Interviewer: The target is the Tudor domain of human coilin, and the site is a surface made mostly of strands and loops.

Its sequence is: DYSLLPLLAAAPQVGEKIAFKLLELTSSYSPDVSDYKEGRILSHNPETQQVDIEILSSLPALREPGKFDLVYHNENGAEVVEYAVTQESKITVFWKELID

The starting minibinder, 77 residues long, is: PHYRMARNLENPIAEFERFRDTVRRYDSPEARALRRDADEIIAMLRRGADVYSPEVMRVVRRFAADMRAWLRALRAQ

Backbone model:
Amino acid sequence: DYSLLPLLAAAPQVGEKIAFKLLELTSSYSPDVSDYKEGRILSHNPETQQVDIEILSSLPALREPGKFDLVYHNENGAEVVEYAVTQESKITVFWKELID
Amino acid sequence: PHYRMARNLENPIAEFERFRDTVRRYDSPEARALRRDADEIIAMLRRGADVYSPEVMRVVRRFAADMRAWLRALRAQ
């Protein structure tokens, strides 16, 4: 149960480096808590309670897509993935979703 | 745009069935929507529809959107 996990008690500060975990869908599309990620807080929106985080962990840019991820080519010919599993180096989340 | 699944599934029916079984233990509007989507996809595939056909992919796209909604709901708890 996600609500029983040790969530962050307060919003992290901009510029702060944090180690955190996040509930996500695995490549098999099952909910699970991620391994620890290292990230730097780029911005904090106090009205939405969202933070932008730069992921500092050394993850390959080319991860295998999740089982049900979708792809298409956009107007510029670039491949775009529509999915719940992301391979982005920058994320935007509500800081209350971060697990200590 | 022409959508396809990012992974080439060897047995799509089995994969959607396995997912549906996994989600059965969740009792939320989002989880119920996912099970309905999976059932709809499975039914079409069992009738011989191609997984990449426009009609199947339309439901698969809805399934993917419902996944994102489900994840948001799980995190909000």

How do they meet?

Designer: The binder's opening loop pairs its backbone with target Asp69 and Val71, while helices 1 and 3 gather around target Phe68. Helix 3 continues toward target Leu23 and Leu25. All structures and outcomes here are computed predictions, not measurements.

Interviewer: What happens with Y3G+A6Y+R7F+Y26V?

Designer: The modelled interaction gets weaker. Glycine gives up binder Tyr3's contacts with target Leu70, Tyr72 and Glu82. The pose shifts, and binder Tyr6 takes over Arg4's backbone bond to target Val71. The start remains the parent, the design each candidate builds on.

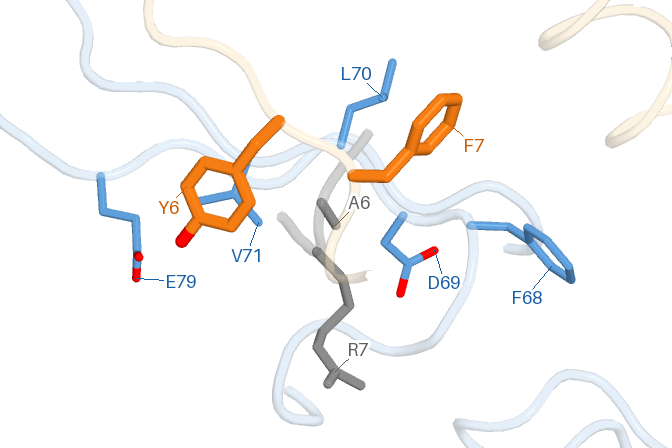
A6Y and R7F near target Phe68, Leu70 and Val71, with old side chains gray, new ones orange and target residues blue. The close-ups each come from a single predicted structure, whose polar contacts are dashed; the text goes by what most predictions agree on, which may be fewer bonds.

Interviewer: And M5Y+R68I?

Designer: The modelled interface improves, making this the parent. In the opening loop, tyrosine keeps methionine's contact with target Phe68 and adds Leu70, perhaps because a ring spans both. On helix 3, Ile68 meets target Val85. Either replacement could be responsible.

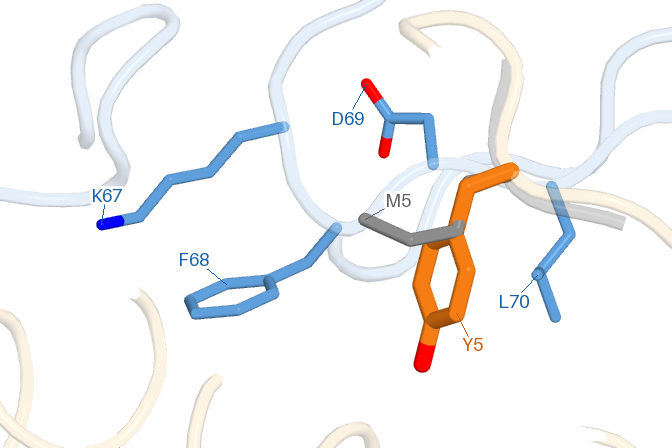
M5Y beside target Phe68 and Leu70.

Interviewer: How does R4K+A6V+L71F+R75M fare?

Designer: It is expected to be a much weaker binder. The pose shifts, and binder positions 4 and 6 lose their backbone pairing. Met75 finds hydrophobic neighbours but lacks arginine's hydrogen bond to the backbone of target Leu23.

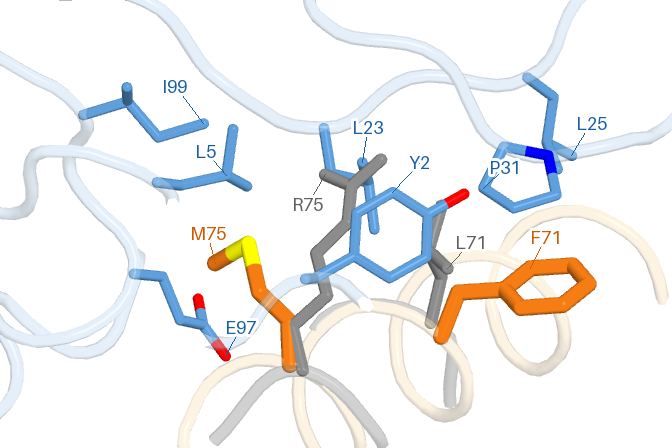
R75M and L71F near target Leu23, Leu25 and Pro31.

Interviewer: What about L9E+T22L+L71F+R75W?

Designer: That is predicted to be tolerated, without displacing the parent. Binder positions 9 and 22 lose only glancing contacts. In a shifted pose, Phe71 meets target Leu25 and Pro31, while Trp75 hydrogen-bonds to target Tyr2's backbone and lies against Leu5, Leu7 and Ile99, possibly offsetting arginine's lost bond.

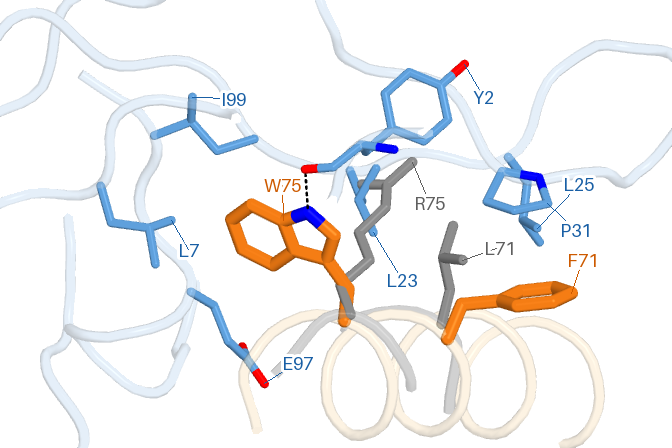
R75W and L71F near target Tyr2, Leu7 and Leu25.

Interviewer: Where does Y5F+Y52N+A64I+I68R lead?

Designer: To a predicted gain and a new parent. Binder Phe5 keeps tyrosine's contacts, and position 52 stays off the interface. On helix 3, the larger Ile64 reaches target Leu70 as well as Ala84, and the restored Arg68 bonds to the target backbone at Tyr83 and Ala84. The credit cannot be separated.

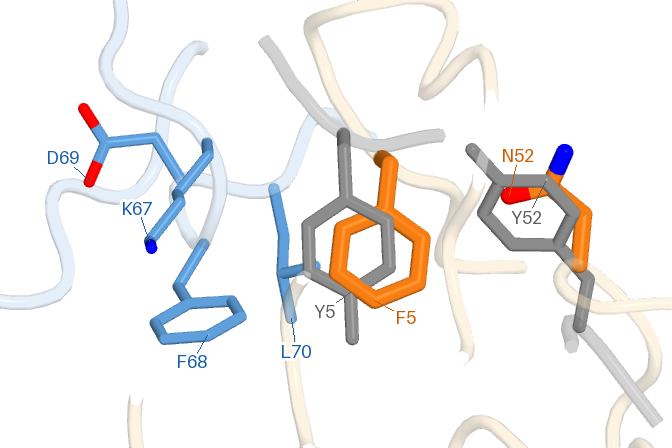
Y5F and Y52N, with target Phe68 and Leu70.

Interviewer: And P1S alone?

Designer: The prediction hardly moves. At the binder's tip, serine rests against target Tyr72 as proline does. The parent stays.

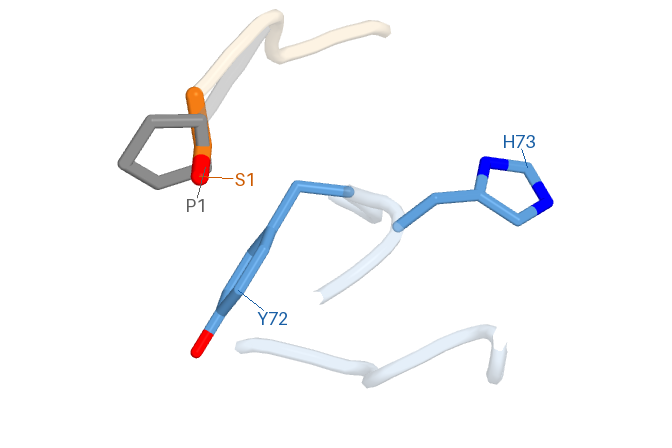
P1S beside target Tyr72 and His73.

Interviewer: What does E15Q+F63I do?

Designer: The modelled interaction holds level, and neither is kept. Neutral glutamine loses helix 1's salt bridge to target Lys67, and binder Ile63 only grazes target Phe68. New salt bridges from binder Arg61 and Arg72 may compensate.

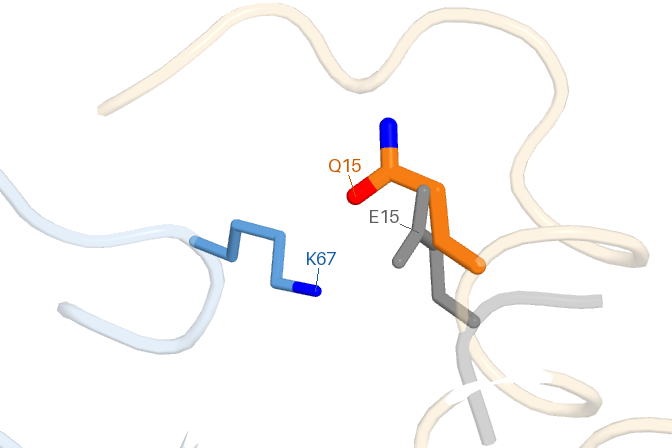
E15Q beside target Lys67.

Interviewer: How about E15D+R18E+Y26L+R75N?

Designer: The modelled interface deteriorates sharply. The salt bridge to target Lys67 moves from binder position 15 to 18, and Leu26 loses tyrosine's contact with target Pro31. The shorter Asn75 still bonds to target Leu23's backbone but no longer packs against Leu23 or Glu97, suggesting that bond alone is insufficient.

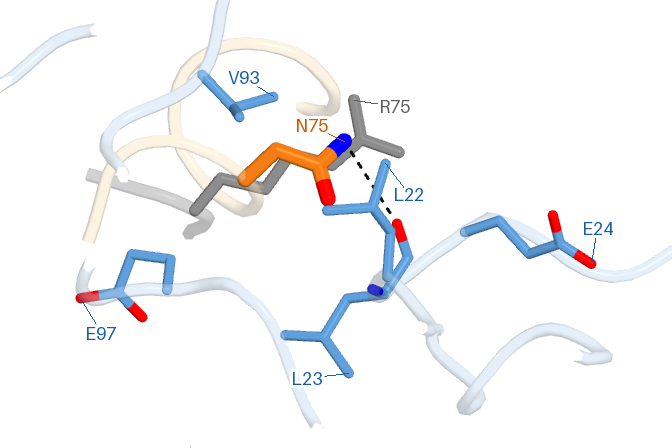
R75N near target Leu22, Leu23 and Glu97.

Interviewer: What comes of F63L?

Designer: The modelled interaction gets stronger, and this candidate becomes the parent. Leucine on helix 3 touches target Phe68 as phenylalanine does, while binder Arg61 gains a salt bridge to target Glu82. A smaller side chain may let the helix settle better, though the contacts don't establish that.

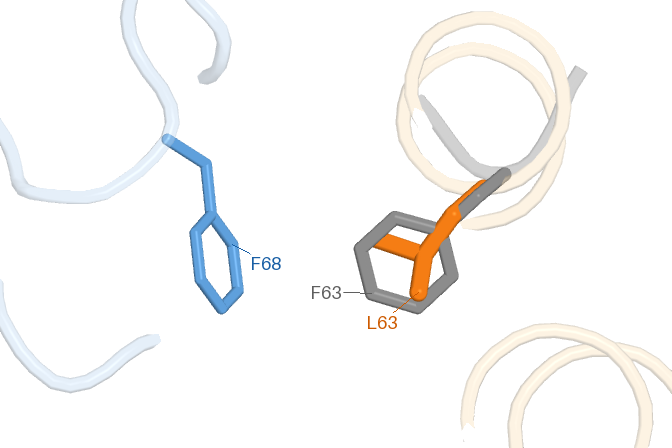
F63L beside target Phe68.

Interviewer: And F5L+L9A+R18S+I64K?

Designer: A predicted loss. Binder Lys64 gains a salt bridge to target Glu82, and Ser18 removes a like charge near target Lys67. However, binder Leu5 loses target Phe68, and Ala9 loses target Lys67. Lost packing may outweigh the better charge pairing.

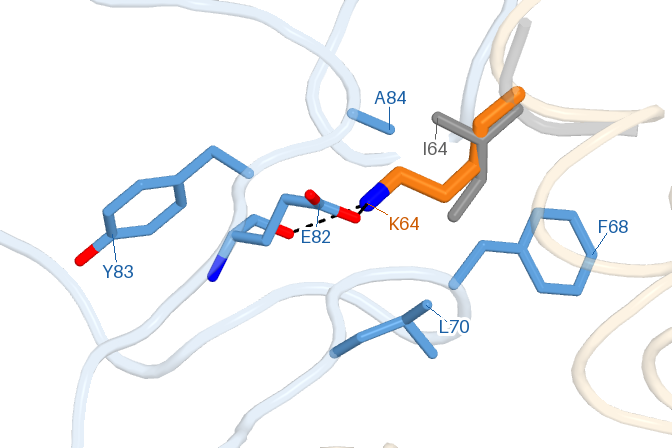
I64K near target Leu70, Glu82 and Ala84.

Interviewer: What follows from F19V+V60N?

Designer: The pair is predicted to be damaging. On helix 1, valine keeps target Phe68 but falls short of Tyr29. On helix 3, polar asparagine only brushes target Leu70, where valine sat snugly. Both appear to thin the hydrophobic cover.

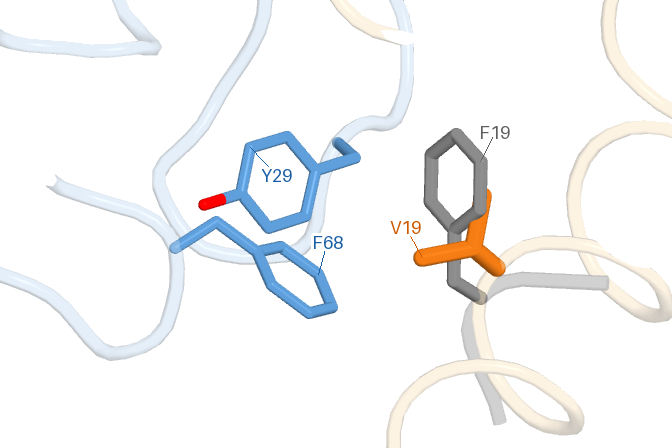
F19V near target Tyr29 and Phe68.

Interviewer: How does R7W+A76E compare?

Designer: The modelled interaction weakens. Binder Trp7 keeps arginine's loop contacts and adds bonds to the target backbone at Pro65 and Gly66. But Glu76, at the end of helix 3, puts a negative charge near target Glu97, a plausible source of repulsion.

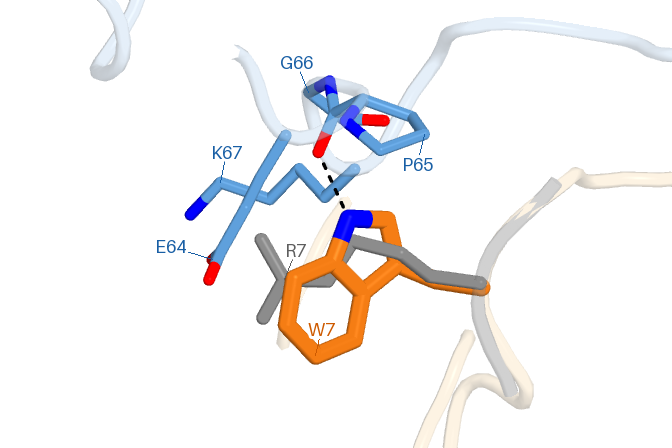
R7W beside target Pro65, Gly66 and Lys67.

Interviewer: And R7Y+F19L?

Designer: This candidate is expected to bind more weakly. Of arginine's target partners, Tyr7 keeps only Pro65. Binder Leu19 still reaches target Tyr29 and Phe68, though perhaps less fully than a ring, and binder Arg61 loses its salt bridge.

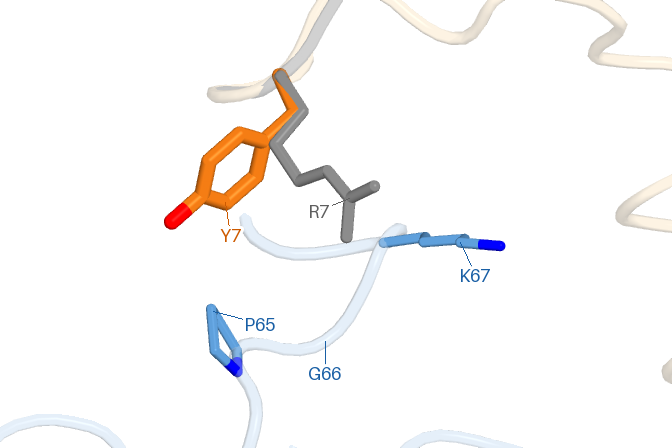
R7Y near target Pro65, Gly66 and Lys67.

Interviewer: What about F5L+A6R+R7Q+R75Q?

Designer: The predicted loss is large. Binder Arg6 gains a salt bridge to target Asp69, and Gln7 trades packing for hydrogen bonds. Binder Leu5 loses target Leu70, while Gln75 keeps its hydrogen bond but sheds the packing against target Leu22, Leu23 and Glu97. The new polar contacts seem a poor exchange.

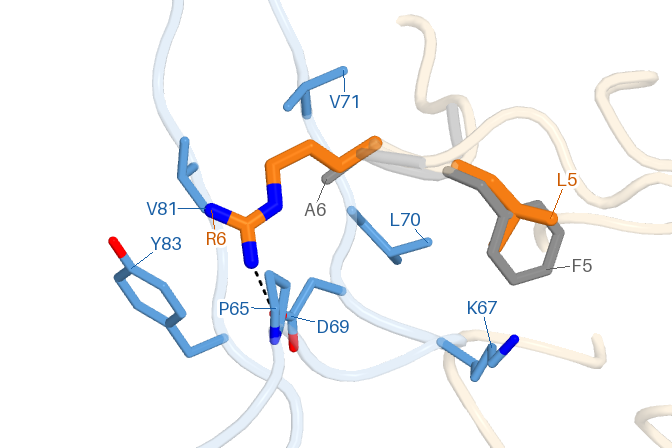
A6R and F5L near target Asp69, Leu70 and Val71.

Interviewer: What is the effect of F16I?

Designer: The modelled interface probably deteriorates. Both side chains reach target Phe68 from helix 1, so that contact doesn't explain it. Elsewhere, binder Arg7 loses some packing and Arg61 its salt bridge.

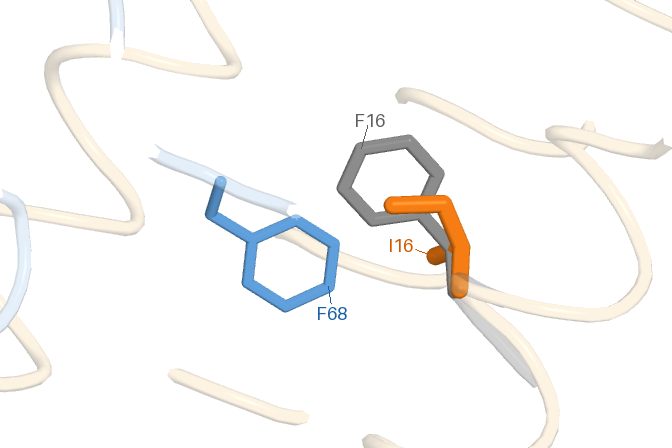
F16I beside target Phe68.

Interviewer: And L9A+M44A?

Designer: Together they are predicted to be tolerated, but aren't carried forward. Binder Leu9's contact with target Lys67 disappears and seems dispensable. Position 44, on helix 2, has no lasting target contact either way.

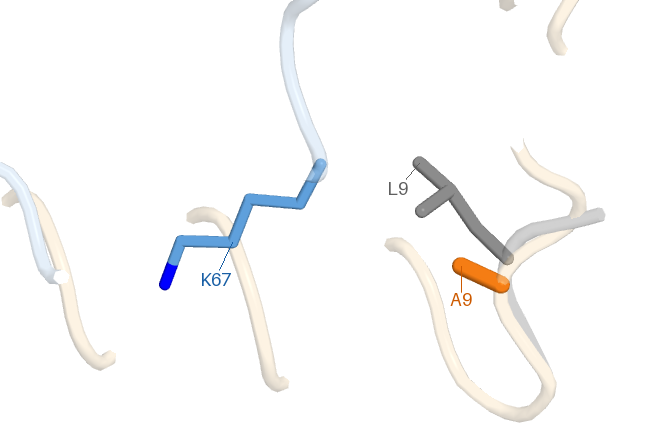
L9A near target Lys67.

Interviewer: How does E15D do by itself?

Designer: Predicted binding is about the same, so the parent stands. Aspartate is shorter but still forms the salt bridge to target Lys67.

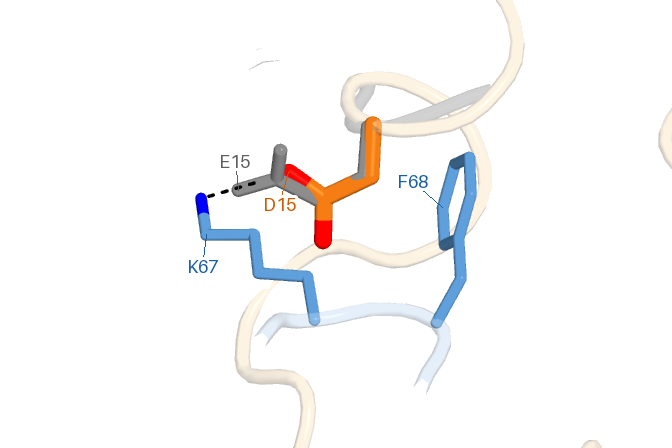
E15D near target Lys67 and Phe68.

Interviewer: What happens with R7G?

Designer: The modelled interaction is essentially unchanged, and arginine stays. Glycine gives up nearly all contact with target Pro65, Gly66 and Lys67, suggesting this side chain contributes little despite touching the target.

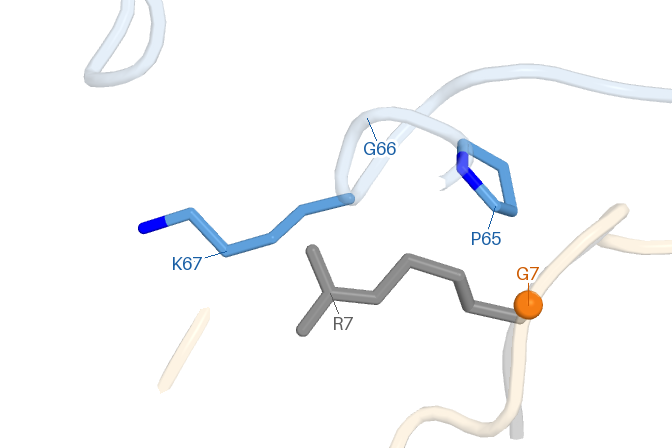
R7G near target Pro65, Gly66 and Lys67.

Interviewer: Which design comes out best overall?

Designer: The one carrying M5F+Y52N+F63L+A64I. It is expected to be a far stronger binder than the start, and its interface is confidently predicted.

Its sequence is: PHYRFARNLENPIAEFERFRDTVRRYDSPEARALRRDADEIIAMLRRGADVNSPEVMRVVRRLIADMRAWLRALRAQ

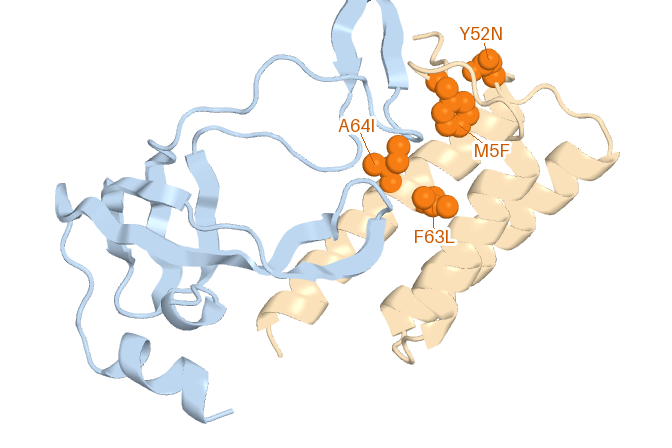
The final complex, with the target pale blue, the binder pale orange and side chains that differ from the start as orange spheres.

Interviewer: So what does this target want from a binder?

Designer: The predictions favor hydrophobic cover over target Phe68, Leu70 and Tyr29. On the binder, that means aromatic rings at 3, 5, 19 and probably 16, valine at 60, leucine at 63 and isoleucine at 64. Only the preferences at 16 and 63 rest on single replacements.

They also favor backbone pairing from binder positions 4 and 6 to target Val71 and Asp69, and a large side chain at binder position 75 that both packs and hydrogen-bonds, as arginine and tryptophan do. Binder positions 1, 7, 9 and 15 look more forgiving. The predictions argue against disrupting the backbone pairing, trading packing at 5 or 75 for polar contacts elsewhere, and placing a negative charge beside target Glu97.